# Nanobody mutants against a PadR family transcriptional regulator

Target, a PadR family transcriptional regulator from Mycoplasmatota: MISSDVIRGHIDTIILNLLTDKDMYGYELVSVIKEKSNSLFNIKEATLYSVLQRLETKELIVSYFGEKSHGRKRRYYKITPLGRAYLKEMIEEWKILKNIMHHMLGVQKDE

Starting nanobody, numbered sequentially along the chain: DVQLQASGGGSVQAGGSLRLSCVASQNLDSFFTIGWYRQVPGSQRERVALILRRIIDVAGSVEGRFTISRDNAKNSIYLQMNNLKPEDSAVYYCRALLNTSYWGQGTQVTVSS

Here is the predicted structure of the unmutated complex.
Amino acid sequence: MISSDVIRGHIDTIILNLLTDKDMYGYELVSVIKEKSNSLFNIKEATLYSVLQRLETKELIVSYFGEKSHGRKRRYYKITPLGRAYLKEMIEEWKILKNIMHHMLGVQKDE
Amino acid sequence: DVQLQASGGGSVQAGGSLRLSCVASQNLDSFFTIGWYRQVPGSQRERVALILRRIIDVAGSVEGRFTISRDNAKNSIYLQMNNLKPEDSAVYYCRALLNTSYWGQGTQVTVSS
């Protein structure tokens, strides 16, 4: 398990990246994060919705209600063009951070 | 507390230009986004242009006609509006986003044909 403090700085980027493939609703995002992290990162629903609200306030995502999902409307989240541009910058910054951490911590690169 | 003072609105004939200014009470680099929104009576406020880090986002309806810029030394944000059209008539608001949105009081732009 990774500490929530460490992942908190990157959760916005993770969620934005997942939304580049398709629009998703909250329960779907929880499941996808768990699956893609091989269960090493299990975000609580309350935390996820707090992050989604923050991303929406920043205009990096928007939400809308879907018409047909098992007889009820679900709130879907969609990355905006601004969100895609921001995501691109955050990925480049993460690559730089990764290299800094490898160098400063003396971590052996297999690489 | 963040305060934003907008100015530069007025009346102009179609094809004309205006430059809006907004002065913030603190350094512009402290905000996540800074930008301009506009509202026509009976409609929701819509984004016109914003700056996020090095990203400049301009609404498609004004692309090529409006330019957003800033002057950090003056804590000021500008909207240069060229080739104005009657449909650009609105109240223009500057916005700064930190943990919450801070809005200027708005400045009226009226474009007559």

All structures and binding changes here are computed, not measured.

## 1. R54Y, I55T, L97F

Combining R54Y and I55T in CDR2 with L97F in CDR3 sharply reduces predicted binding. In the starting design, the first baseline, Ile55 rests against target Ala85, Tyr86 and Glu89, Leu97 meets target Thr57 and Lys58, and the binder's Arg54 grazes target Glu89. The mutant cannot be placed reliably, but threonine may offer too little nonpolar surface, or phenylalanine too much bulk.

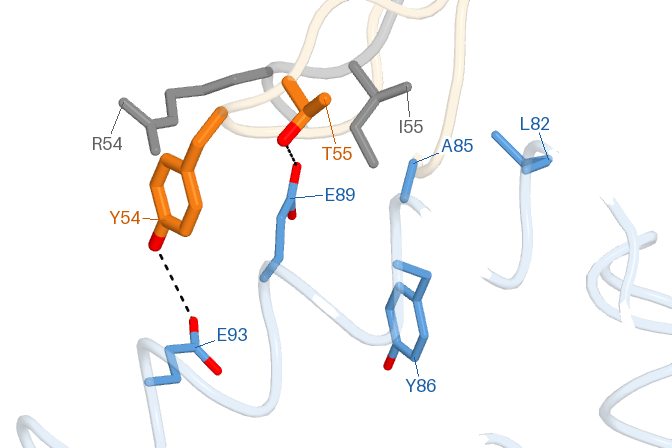
I55T and R54Y near target Ala85, Tyr86 and Glu89, with old side chains gray, new ones orange and target residues blue. Dashes in these pictures mark polar contacts in a single prediction; only those that persist from model to model count as bonds in the text.

## 2. L52T, R95Y

With L52T and R95Y, predicted binding falls steeply and the pose becomes uncertain. Leu52 in CDR2 normally lies against target Leu82 and Tyr86. Arg95 in CDR3 forms a salt bridge with target Glu59 and a hydrogen bond to the target's Thr57 backbone. Losing either the hydrophobic fit or the positive charge could be responsible.

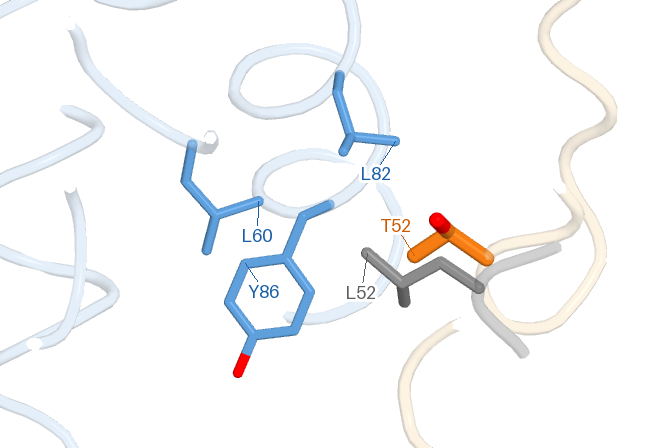
L52T beside target Leu60, Leu82 and Tyr86.

## 3. R54K, I55R

Predicted binding is greatly reduced for R54K with I55R, and no dependable complex emerges. Lysine preserves the charge at 54, so the likelier cause is the long, charged arginine replacing Ile55 against the target's Ala85 and Tyr86.

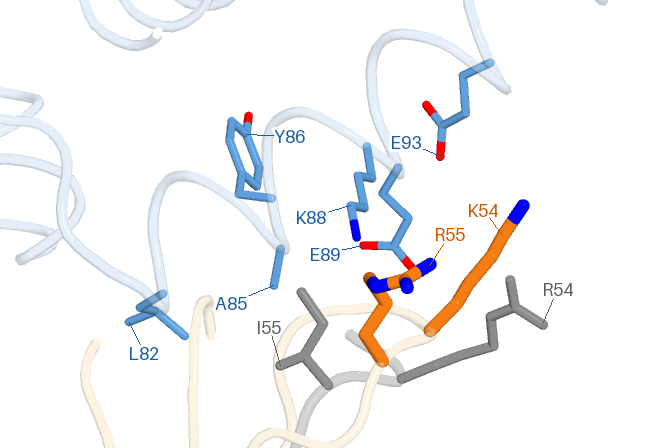
I55R and R54K near target Ala85, Tyr86 and Glu89.

## 4. L97V, S101E

The CDR3 swaps L97V and S101E improve predicted binding. Val97 touches target Thr57 and Lys58 more lightly than leucine did, while Glu101 brushes Thr57, where serine had no lasting contact. Phe32 in CDR1 also gains contact with target Leu60. The shorter valine may let the nanobody settle better, though the swaps are not separated. This mutant becomes the baseline.

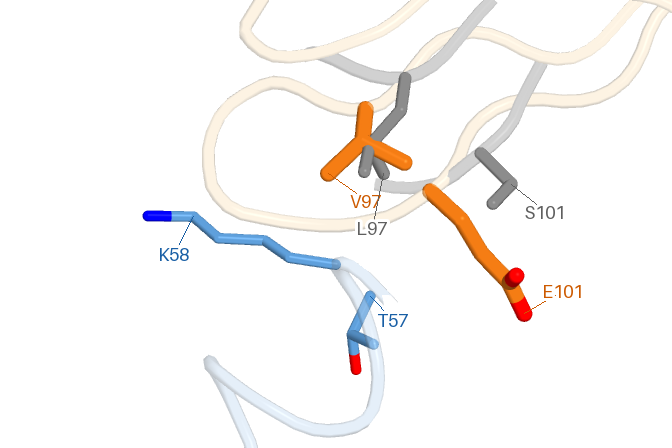
L97V and S101E with target Thr57 and Lys58.

## 5. F32N, R53L, D57Q

F32N, R53L and D57Q together cause a large drop in predicted binding, leaving no trustworthy pose. The baseline's Phe32 contacts target Lys58, Leu60 and Tyr86, while its Asp57 only skims Leu82. Arg53 in CDR2 lies along target Tyr86 and Met90 and forms salt bridges with Glu89 and Glu93. Asparagine lacks the aromatic surface and leucine the charge, so both are plausible causes.

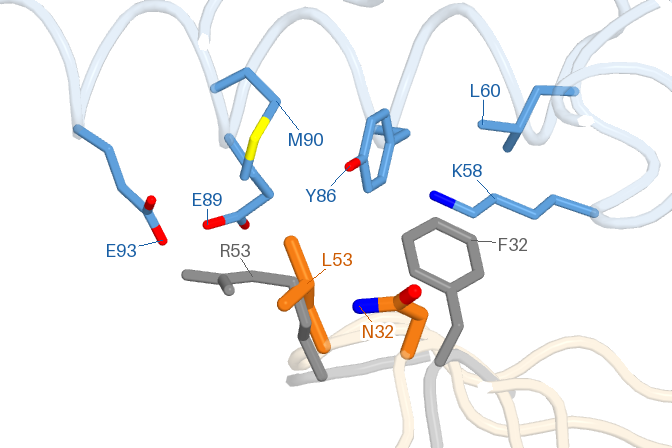
R53L and F32N among target Lys58, Leu60, Tyr86, Glu89, Met90 and Glu93.

## 6. D57E, V97L

Pairing D57E with the reversion V97L reduces predicted binding. Both longer side chains make fuller contact, Glu57 with target Leu82 and Leu97 with target Thr57 and Lys58. However, framework Tyr37 loses its packing against target Glu59, and Arg95 loses its backbone hydrogen bond. Extra local contact may come at the expense of these neighboring interactions.

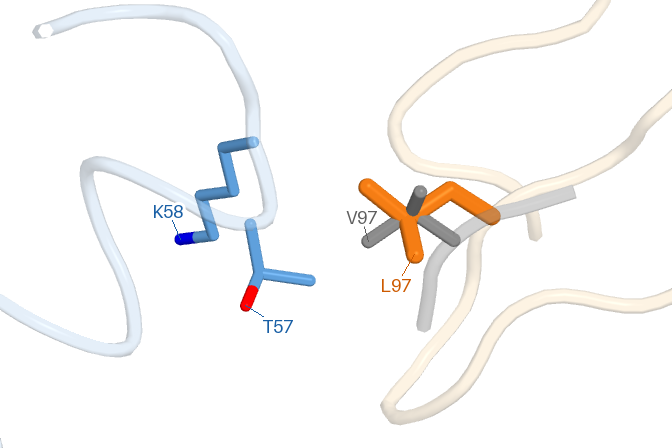
V97L next to target Thr57 and Lys58.

## 7. F32W, L52E, R54G

The mutant carrying F32W, L52E and R54G shows much weaker predicted binding. With no reliable pose, the reasons are inferred. Glutamate puts a charge where Leu52 met the hydrophobic Leu82 and Tyr86 of the target, tryptophan may crowd the Phe32 site, and glycine may loosen CDR2.

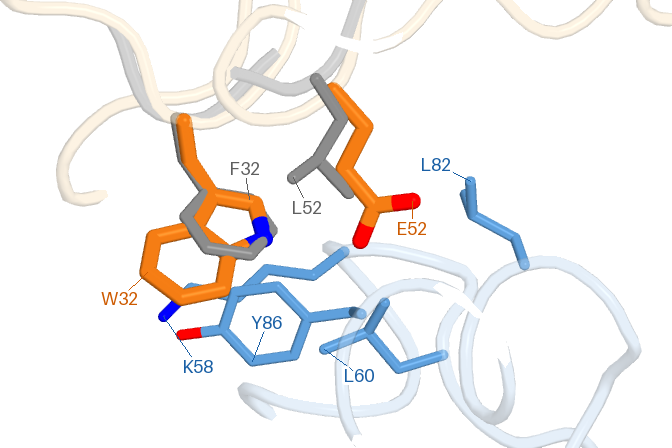
F32W and L52E laid onto the baseline pose, with target Lys58, Leu60, Leu82 and Tyr86.

## 8. R53V, R95S

R53V and R95S strongly reduce predicted binding, and the model finds no convincing placement. Neither short, neutral replacement can form a salt bridge. The loss probably reflects leaving target Glu89 and Glu93 without Arg53, target Glu59 without Arg95, or both.

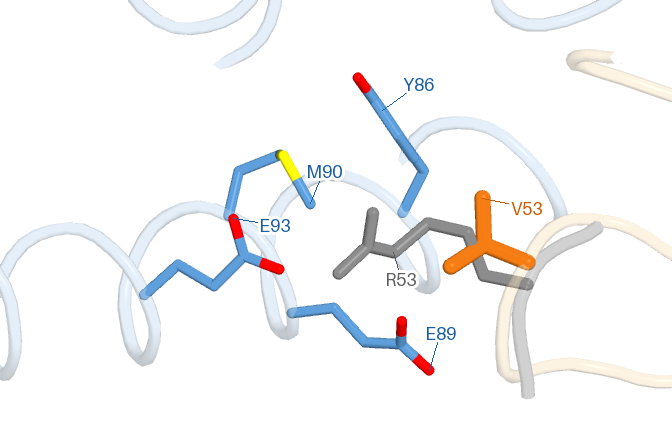
R53V laid onto the baseline pose, with target Tyr86, Glu89, Met90 and Glu93.

## 9. L50M, R53V, L98E

A large reduction in predicted binding follows L50M, R53V and L98E, again without a credible pose. Methionine keeps position 50 in CDR2 hydrophobic beside target Leu82, and Leu98 in CDR3 has no stable contact to lose. That leaves the missing Arg53 salt bridges as the leading suspect.

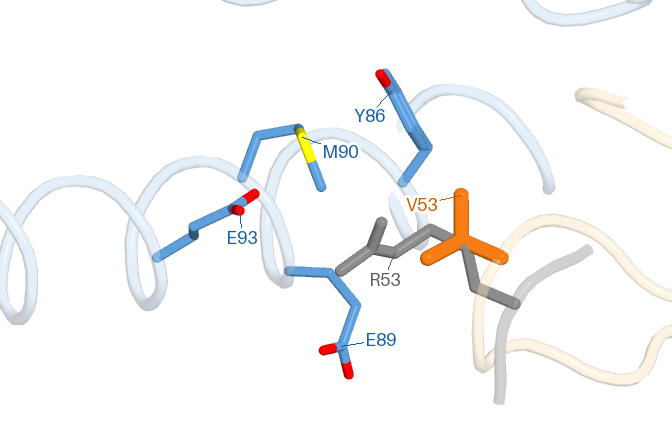
R53V facing target Tyr86, Glu89, Met90 and Glu93.

## 10. F32L, L50Q

With F32L and L50Q, predicted binding is far below the baseline and the placement is unresolved. Leucine may not span target Lys58, Leu60 and Tyr86 as the Phe32 ring does. Glutamine, meanwhile, puts a polar amide where Leu50 met target Leu82.

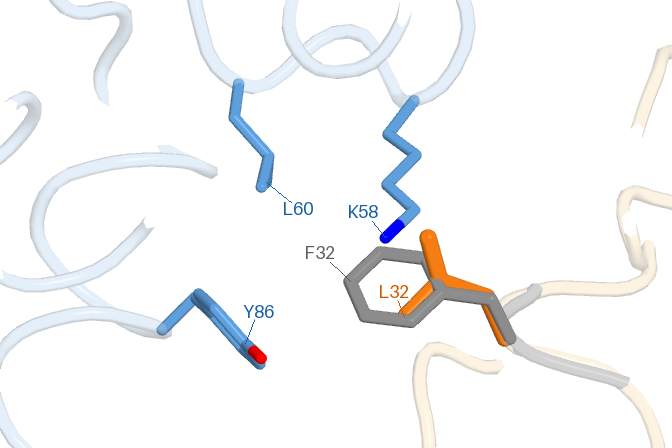
F32L laid onto the baseline pose, with target Lys58, Leu60 and Tyr86.

## 11. R53V, R54Y, I55W

Three adjacent swaps, R53V, R54Y and I55W, greatly reduce predicted binding and yield no dependable structure. They strip this stretch of CDR2 of positive charge opposite target Glu89 and Glu93. Tryptophan may also be too large for the place Ile55 occupies over target Ala85.

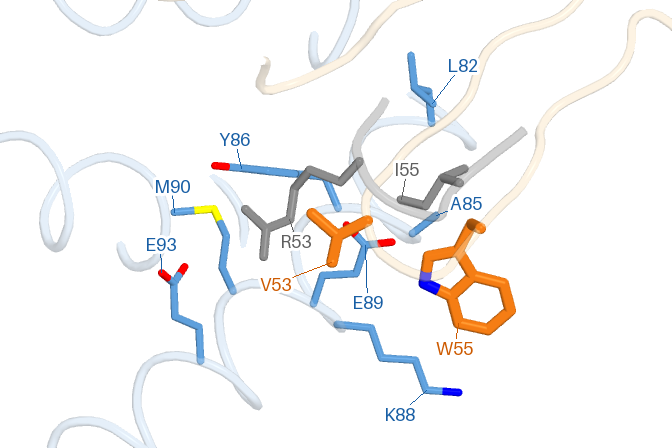
I55W and R53V near target Ala85, Tyr86, Glu89, Met90 and Glu93.

## 12. L50Y, I55T, L98F

Predicted binding drops heavily with L50Y, I55T and L98F, and the pose is in doubt. Although the binder keeps its salt-bridging arginines, its aliphatic contacts with target Leu82, Ala85 and Tyr86 are altered. This suggests that charge pairing alone is insufficient, though a contribution from Phe98 cannot be excluded.

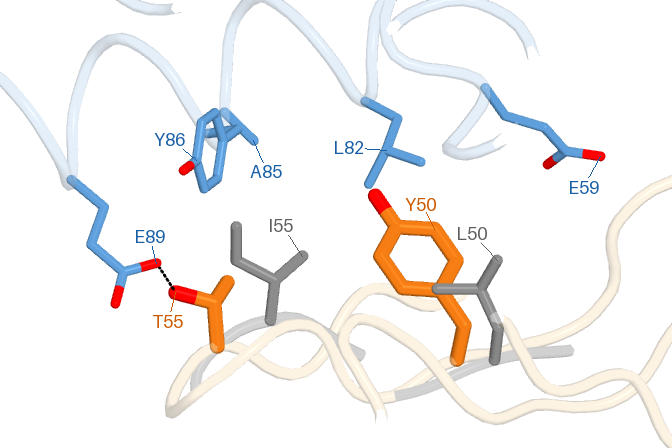
I55T and L50Y near target Glu59, Leu82, Ala85, Tyr86 and Glu89.

## 13. R95S, E101S

R95S with the reversion E101S reduces predicted binding by a wide margin. Ser101 still grazes target Thr57, but Ser95 replaces neither the salt bridge nor the hydrogen bond of arginine. Framework Arg47 also loses its salt bridge to target Glu59, and Leu50 its packing against target Leu82. A new bridge from binder Arg54 to target Glu89 does not compensate. Arg95 appears to help hold the wider interface in position.

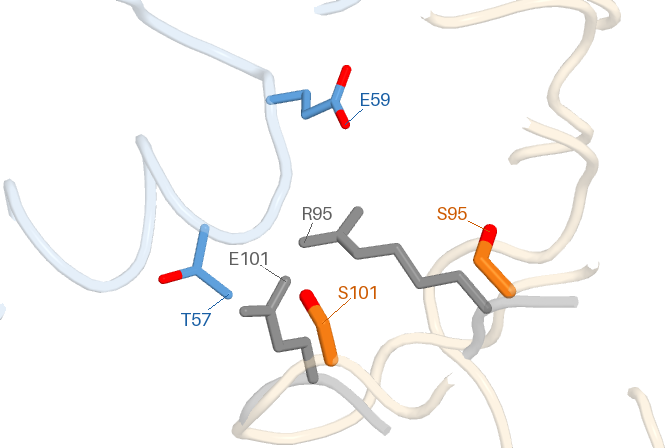
R95S and E101S with target Thr57 and Glu59.

## 14. L50M, D57E

L50M plus D57E gives reduced predicted binding. Met50 lies against target Leu82 as leucine did, and Glu57 touches it more fully than aspartate, so the contacts do not explain the decline. D57E also appears in mutant 6, but is never tested alone.

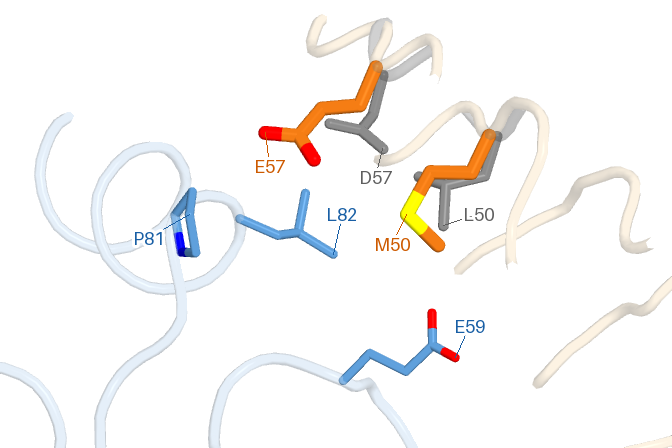
L50M and D57E near target Glu59, Pro81 and Leu82.

## 15. F32I, V97Y, L98P

For F32I, V97Y and L98P, predicted binding is severely reduced, with no reliable placement. Isoleucine removes the ring at 32, tyrosine adds bulk where Val97 lightly meets target Thr57 and Lys58, and proline constrains the CDR3 backbone. Any of these could disturb the fit.

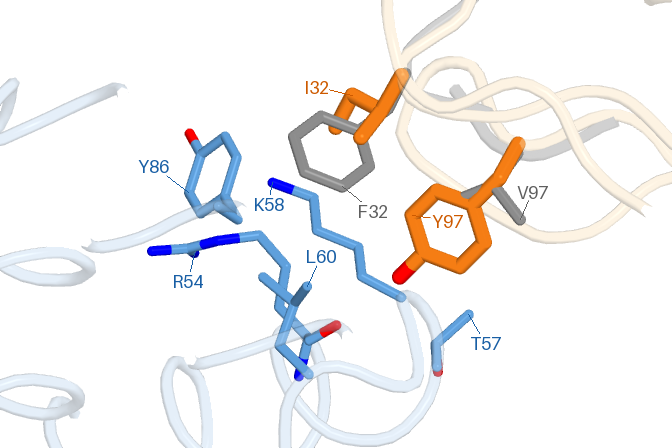
F32I and V97Y laid onto the baseline pose, with target Thr57, Lys58, Leu60 and Tyr86.

## 16. T33S, R54H, L98D

Predicted binding improves with T33S, R54H and L98D. Position 33 in CDR1 still makes no persistent contact, and His54 skims target Glu89 as arginine did. Asp98 now brushes target Lys58, and Val97 sits more firmly against that lysine. A negative charge near Lys58 may help, although no salt bridge is seen and no swap is isolated. All three carry into the new baseline.

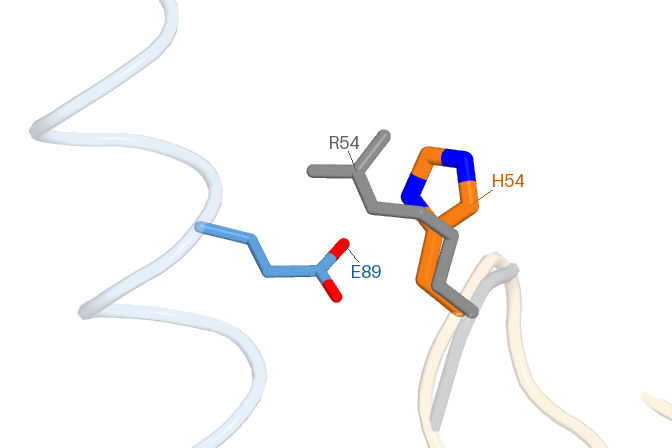
R54H beside target Glu89.

## 17. F32Y, D57L, E101D

F32Y, D57L and E101D lower predicted binding substantially and leave the pose uncertain. The baseline's Asp57 and Glu101 only lightly touch the target, whereas Phe32 sits among target Lys58, Leu60 and Tyr86. Tyrosine's added hydroxyl may fit poorly there, though the other swaps could contribute.

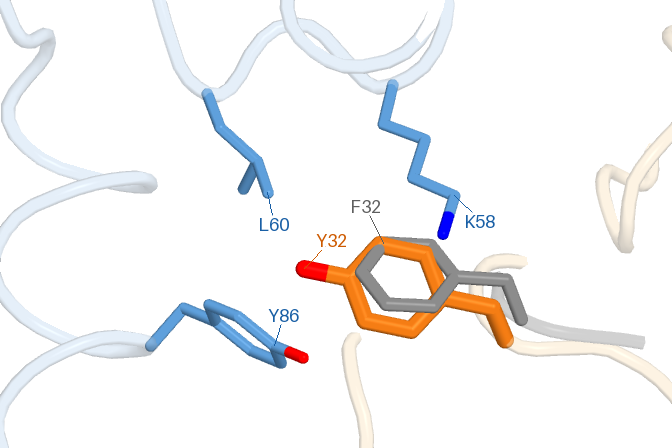
F32Y among target Lys58, Leu60 and Tyr86.

## The final design and what the target favors

The best design is mutant 16, which adds T33S, R54H and L98D to L97V and S101E. Its predicted binding is greatly improved over the start, and its interface is modelled with moderate confidence.

Final nanobody: DVQLQASGGGSVQAGGSLRLSCVASQNLDSFFSIGWYRQVPGSQRERVALILRHIIDVAGSVEGRFTISRDNAKNSIYLQMNNLKPEDSAVYYCRAVDNTEYWGQGTQVTVSS

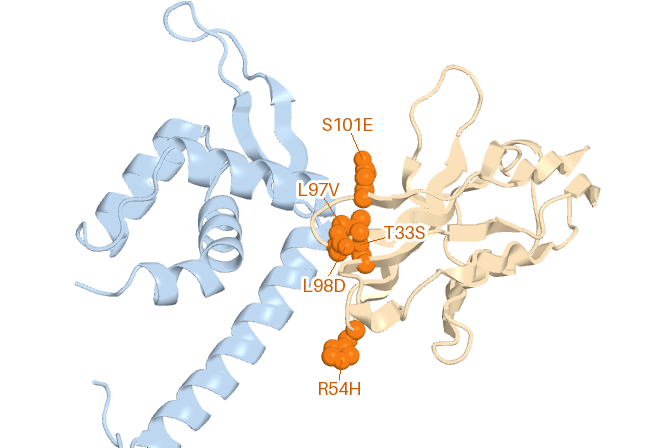
The final complex, with the target pale blue, the binder pale orange and side chains that differ from the start as orange spheres.

The predictions favor keeping the binder's charged anchors: Arg53 for target Glu89 and Glu93, and Arg47 and Arg95 for target Glu59, with Tyr37 supplying a hydrogen bond there. They also favor a closely fitted hydrophobic surface, with Phe32 against target Lys58, Leu60 and Tyr86, and aliphatic Leu50, Leu52 and Ile55 over the helix bearing target Leu82, Ala85 and Tyr86.

The predicted gains come at the edges, in mutants with a compact valine at 97 and acidic residues at 98 and 101, near target Thr57 and Lys58. Changes to avoid are neutral residues at 53 or 95, polar or bulky ones at 50, 52 or 55, larger ones at 97, and replacements for Phe32 or Asp57. Because every mutant combines swaps, these preferences for individual positions remain inferences.